# Mutating a minibinder against a TIGR04138 family repeat protein

The target was a repeat protein of the TIGR04138 family from Victivallales, or possibly one domain of it.

Target sequence: MDQQDVEQKIEELVRRDPRYRHDAYPFVANAVTFTVGRLPKHRHVSALELLHGVRDYAQKEFGVLAQQVLDEWGIHEAADVGSIVYSLIGAELLSASQDDSPEEFEIDFPLIEPESGPPRQPHASLPKID

Starting binder: SQIRRIFDFLLRAMREAMDLSPEEDEDLRDFLAEFLAALTEEELDDLQEMREGEGSPEGRRRIRMFVGYLRSLFERYVRRRHQ

Modelled complex:
């Protein structure tokens, strides 16, 4: 399957489900690869293992902007990760294991660890960009 | 300055990812200025690290994903200006 076929499948997923932006799908697919790549040997990962992997991967990719990025893509909670995973499986862009189910993602798992410090304060010191 | 270098970096990366008309390019410059003005110092530092990572294949993939995020924000920004 070439990249053009992958892109066409993602475009169809986006058309069918307005909750998620295009980039949500490659992000979750990449998070699966990241999570599997950390294992001593490759195997299917549980929902909880993937959710930890998504958290770590988002932090690695986007740092302190991770929450804003995921929010823009429509990924707000664990169930959204599950929805995207099962859409990717349905499009044959990910493989399912024998006992996978979407219900495994219906848990309270914060995708970005809550901040314990002071409120966010913008750096409003752009006097001019020439 | 750090902010100017980040602006030039993001503008170039967005131009490479999009086929923009002159009007859309002007909107992009306005959007990026507003986007950067709203960031914390820590967020600007993270973008500087992203810029510094452009030399590696992993860094370039990271930048492409972030550009995808900015493209999504930019599309919403343009929509709001036409309401």
């Amino acid at each position: 399957m070439d990249q053009q076929d992958v892109e066409q499948k993602i475009e169809e997923l986006v058309r069918r489900d307005p909750r998620y932006r295009h980039d949500a799908y490659p992000f979750v697919a990449n998070a699966v690869t990241f999570t599997v790549g950390r294992l001593p040997k490759h195997r299917h990962v549980s929902a909880l293992e993937l959710l930890h992997g998504v958290r770590d991967y988002a932090q690695k990719e986007f740092g302190v902007l991770a929450q804003q990025v995921l929010d823009e893509w429509g990924i707000h909670e664990a169930a959204d990760v599950g929805s995207i995973v099962y859409s990717l499986i349905g499009a044959e862009l990910l493989s399912a294991s024998q006992d996978d189910s979407p219900e495994e993602f219906e848990i309270d798992f914060p995708l970005i660890e809550p901040e314990s410090g002071p409120p966010r304060q913008p750096h409003a010191s752009l006097p001019k960009i020439d | 300055s750090q902010i100017r270098r980040i602006f030039d970096f993001l503008l170039r990366a967005m131009r490479e990812a999009m086929d923009l008309s002159p009007e859309e390019d002007e909107d992009l410059r306005d959007f990026l200025a507003e986007f950067l003005a709203a960031l914390t110092e820590e967020e600007l530092d993270d973008l500087q690290e992203m810029r510094e990572g452009e030399g590696s294949p992993e860094g370039r993939r990271r930048i492409r994903m972030f550009v995808g995020y900015l493209r999504s924000l930019f599309e919403r920004y343009v929509r709001r200006r036409h309401q």

All structures and binding outcomes here come from computation, not from experiments.

## Variant 1: T40->W and R76->Y

With binder mutations T40->W and R76->Y, predicted affinity fell sharply. The loop tryptophan kept threonine's contacts with target R120 and Q121 and added P119. On helix 4, tyrosine touched target R21 but gave up arginine's salt bridge to E72, and binder S72 also lost its hydrogen bond to that glutamate. These polar losses may have been costly, but neither mutation was isolated.

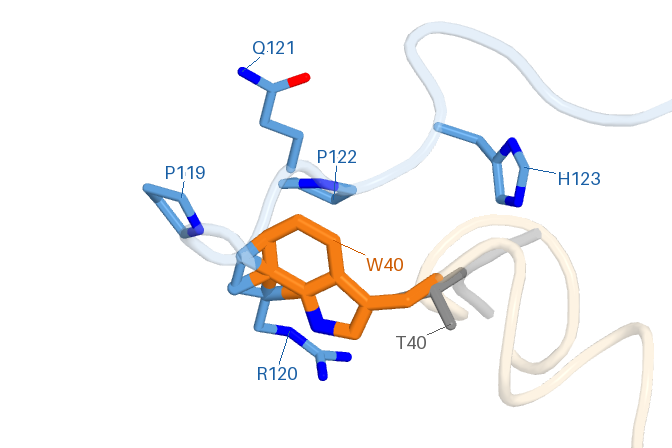
T40->W, with the old side chain gray, the new one orange, and target residues including P119, R120 and Q121 blue. Throughout, dashed lines are the polar contacts of just the one model drawn; the text follows the consensus of the predictions, so the two can differ.

## Variant 2: A37->I

A37->I, on helix 2, left predicted affinity about level. Both side chains rested against target L126, so the extra bulk found no new partner. The parent sequence was kept.

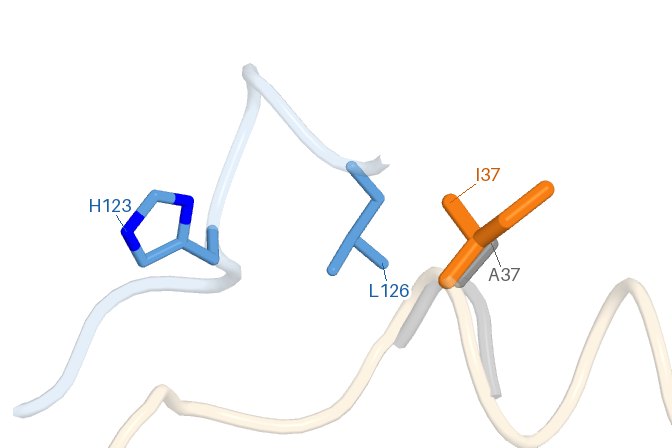
A37->I near target H123 and L126.

## Variant 3: E43->Q and M65->A

Together, E43->Q and M65->A were expected to hurt badly. On helix 3, neutral glutamine still met target V64 and L65 but lost the salt bridge to R120 and the hydrogen bond to Q68. On helix 4, methionine had reached target F27, F62 and W73, whereas alanine reached only F62. Either loss could have explained the drop.

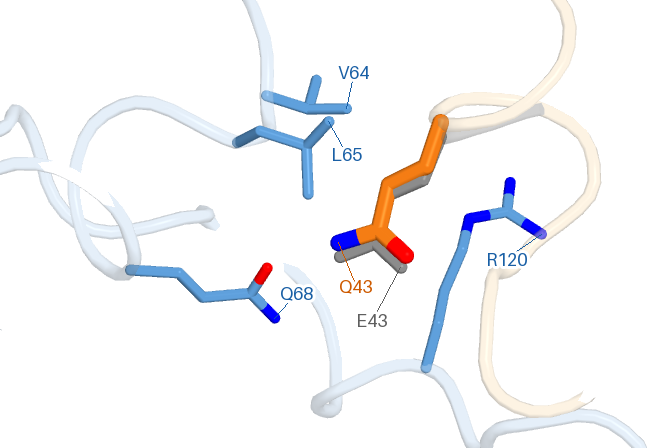
E43->Q with target V64, L65, Q68 and R120.

## Variant 4: L39->Y

Predicted affinity fell with L39->Y. This loop residue kept its main-chain hydrogen bond to target H123, and tyrosine added contact with L65 and a hydrogen bond to Q68. These gains did not explain the decline.

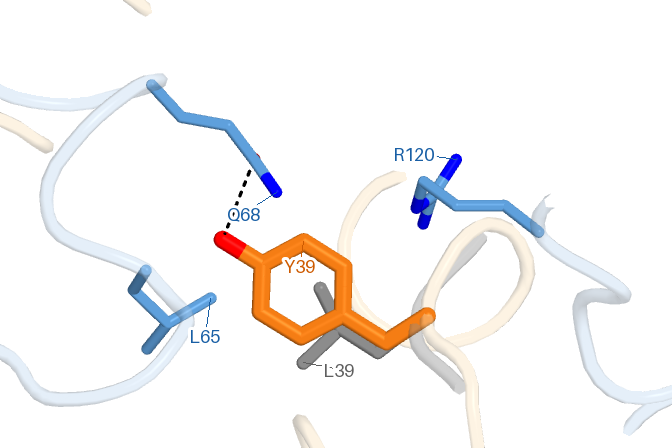
L39->Y beside target L65, Q68 and R120.

## Variant 5: F66->Y

F66->Y lowered predicted affinity steeply. The helix 4 ring stayed against target F62 and L65 and also reached V69. The added hydroxyl may have been costly to bury among nonpolar side chains without a hydrogen-bond partner.

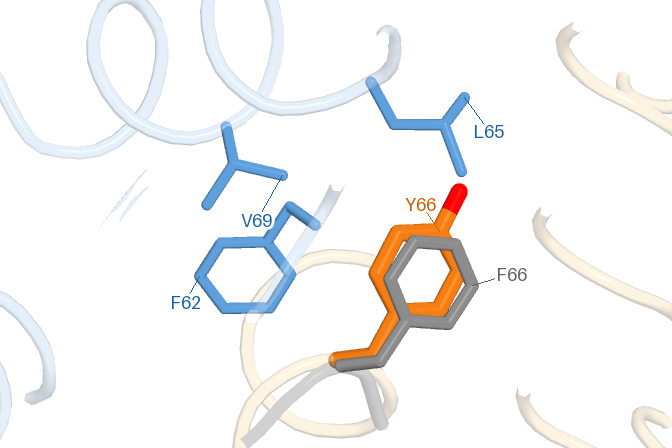
F66->Y among target F62, L65 and V69.

## Variant 6: S72->Y

S72->Y, on helix 4, was expected to hurt greatly. Serine had hydrogen-bonded to target R21 and E72, while tyrosine only leaned against them, and binder Y69 lost contact with target W73. The ring may have been too large or rigid for this site.

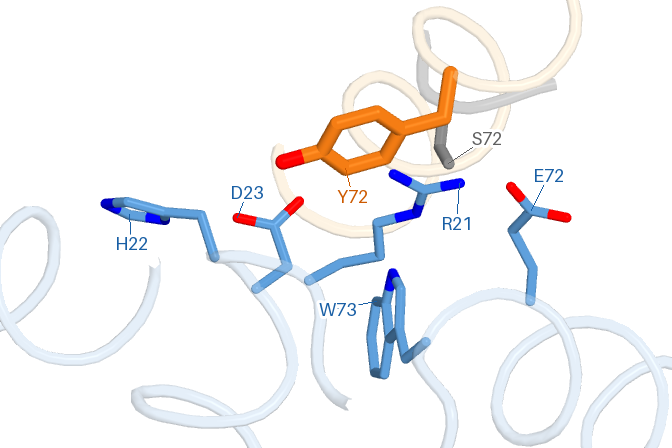
S72->Y near target R21, E72 and W73.

## Variant 7: G68->R

Predicted affinity dropped heavily with G68->R. The helix 4 glycine had only grazed target D23, and arginine formed a salt bridge with it, while binder Y69 parted from target W73. Fitting a long side chain here may have disturbed the helix's seating more than the charge pair could repay.

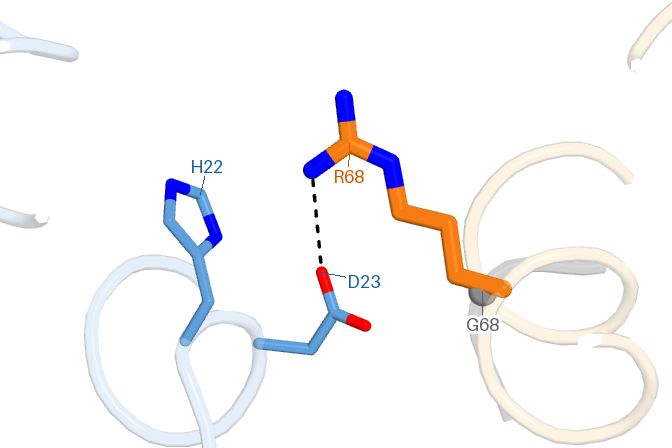
G68->R beside target H22 and D23.

## Variant 8: E43->W

E43->W brought a large fall in predicted affinity. Tryptophan lay against target V64, L65, Q68 and R120 but made neither of glutamate's polar interactions. Target R120 also lost its contact with binder T40 and its hydrogen bond to the binder's A38 backbone. Bulk appeared to be a poor substitute for an acid holding that arginine in place.

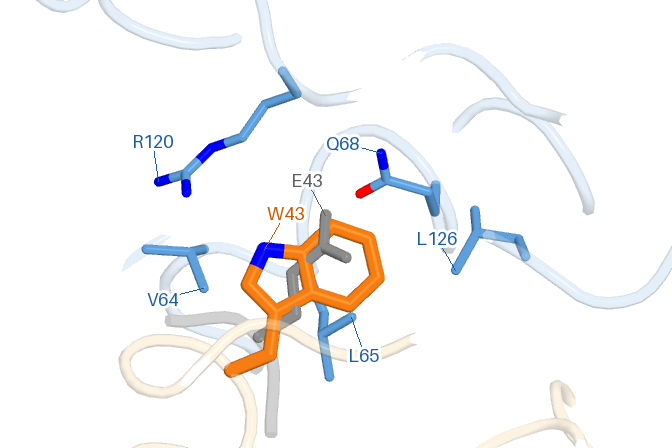
E43->W with target V64, L65, Q68 and R120.

## Variant 9: A33->R and E43->Y

Combining A33->R with E43->Y was expected to hurt severely. Arginine on helix 2 firmed up a marginal contact with target L126. Tyrosine hydrogen-bonded to target Q68 and R120, but the salt bridge and binder A38's backbone bond disappeared again. This fitted a need for negative charge at position 43, although A33->R could have contributed.

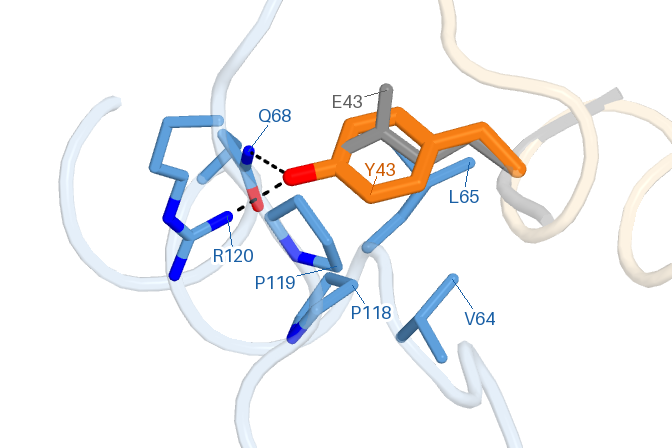
E43->Y near target V64, L65, Q68 and R120.

## Variant 10: R4->Y

R4->Y was expected to make little difference and was not kept. On helix 1, it exchanged a faint contact with target D130 for contact with P127, suggesting a tolerant edge of the interface.

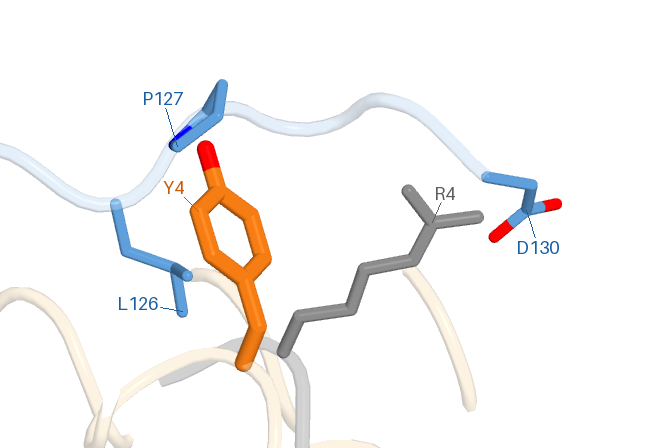
R4->Y beside target L126, P127 and D130.

## Variant 11: E42->A

Predicted affinity held roughly steady with E42->A, and the parent sequence stood. Shortening this helix 3 residue nearly removed its contact with target V64, which apparently contributed little.

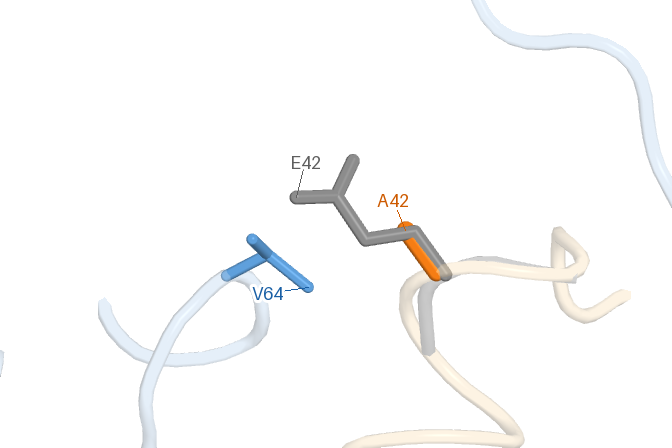
E42->A next to target V64.

## Variant 12: F7->Y and E41->Q

F7->Y with E41->Q hardly moved predicted affinity, and neither was carried forward. Either ring on helix 1 met target I129. On helix 3, glutamate had merely brushed target H123, and glutamine found no lasting partner.

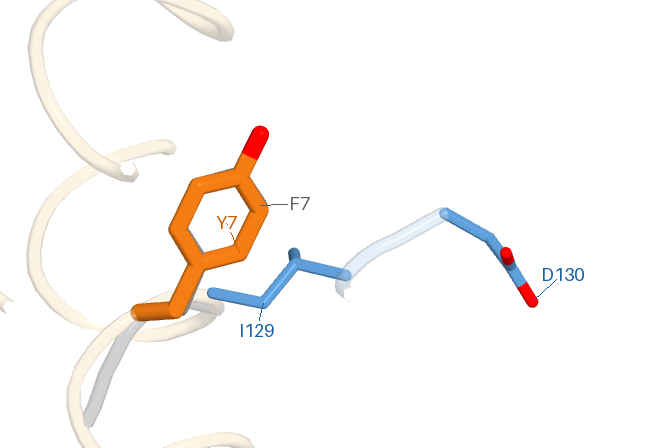
F7->Y near target I129 and D130.

## Variant 13: S72->L

Predicted affinity rose with S72->L, and this variant became the parent sequence. Leucine settled against target R21 and E72 without serine's hydrogen bonds. Binder M65 gained contact with target D23, and binder R76 no longer sat close to the similarly charged target R21.

Leucine may have covered the aliphatic stems of target R21 and E72 without tyrosine's crowding. Binder Y69 lost target W73 here too, so that loss alone was unlikely to explain variants 6 and 7.

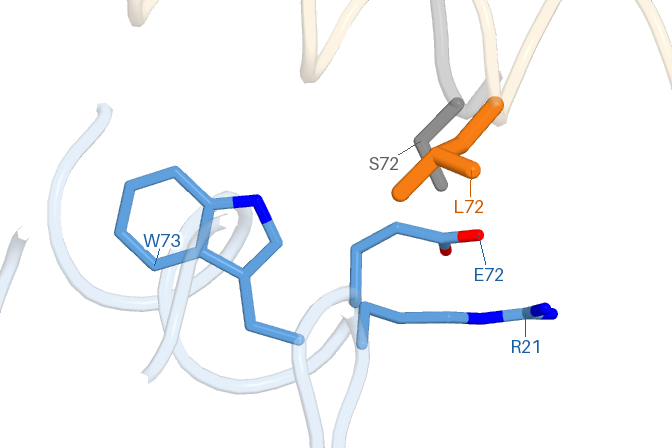
S72->L with target R21, E72 and W73.

## Variant 14: R61->N and R76->Y

Against the new parent sequence, R61->N with R76->Y was expected to hurt badly. Binder R61 had made a hydrogen bond to target Y57 and a salt bridge to E61, while binder R76 had paired with target E72. Neither replacement held on to the target. Both variants containing R76->Y fared much worse, but each had another mutation, so the blame could not be divided.

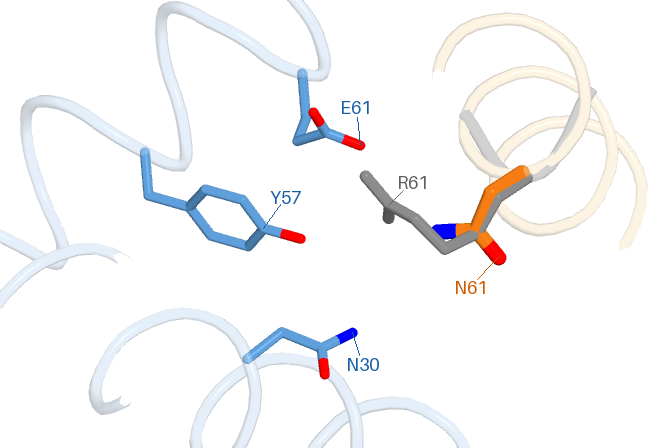
R61->N near target N30, Y57 and E61.

## Variant 15: F35->Y and L73->R

F35->Y with L73->R was expected to help, and both joined S72->L in the parent sequence. On helix 2, phenylalanine had made no stable contact, whereas tyrosine touched and hydrogen-bonded to target Q68. Binder Y69 also gained a hydrogen bond to Q68, while binder R62 lost its bond to the backbone of target E61.

On helix 4, arginine lay against target E72 as leucine had, with no salt bridge. The new bonds to target Q68 were a plausible source of the gain, but neither mutation was tested alone.

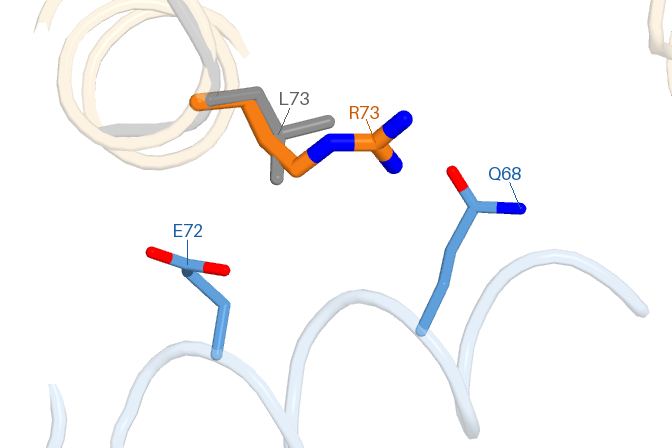
L73->R beside target Q68 and E72.

## Variant 16: D46->V

D46->V left predicted affinity essentially unchanged and was not adopted. On helix 3, it traded a hydrogen bond to the backbone of target V64 for nonpolar contact with F62 and L65. Target Q68 switched partners from binder Y35 to E43, and binder R62 regained its bond to target E61. Gains and losses may have cancelled.

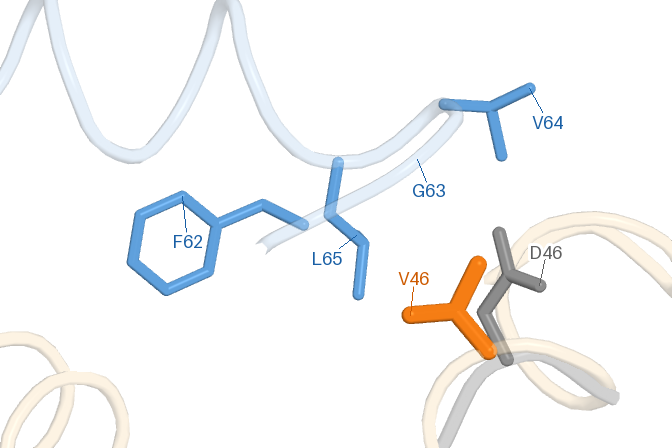
D46->V with target F62, G63, V64 and L65.

## The final design: F35->Y, S72->L and L73->R

Variant 15 was the best overall, with predicted affinity far above that of the starting binder and a confidently modelled interface.

Final binder: SQIRRIFDFLLRAMREAMDLSPEEDEDLRDFLAEYLAALTEEELDDLQEMREGEGSPEGRRRIRMFVGYLRLRFERYVRRRHQ

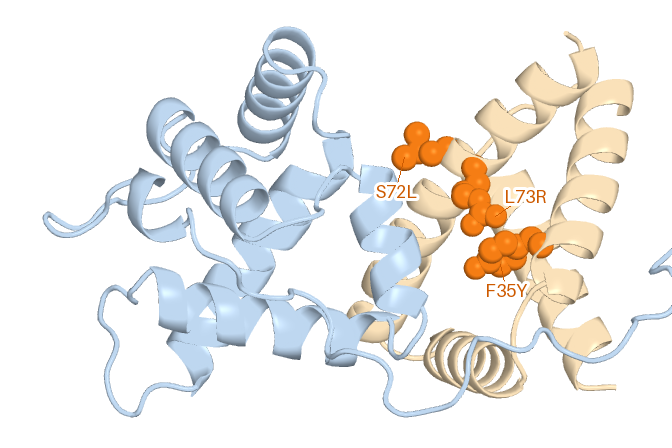
The final complex, with the target pale blue, the binder pale orange, and side chains that differ from the start as orange spheres.

## What this target wants from a binder

The predictions favored a nonpolar core on binder helix 4, with M65 against target F27, F62 and W73, and F66 against target F62, L65 and V69. At binder position 72, they preferred a medium-sized aliphatic side chain to serine or tyrosine.

Around that core, the favored design paired binder E43 with target R120, binder R61 with target E61, and binder R76 with target E72. Binder Y35 and Y69 offered hydroxyls to target Q68, and binder R73 lay beside target E72. Support for binder positions 35, 61, 65, 73 and 76 came only from paired mutations, and position 69 was never varied.

The predictions disfavored replacing the acid at binder position 43, adding a hydroxyl at 66, or placing arginine at 68 or tyrosine at 39 or 72, even where new contacts appeared. Binder positions 4, 7, 37, 41, 42 and 46 tolerated the mutations tried, with no clear predicted gain.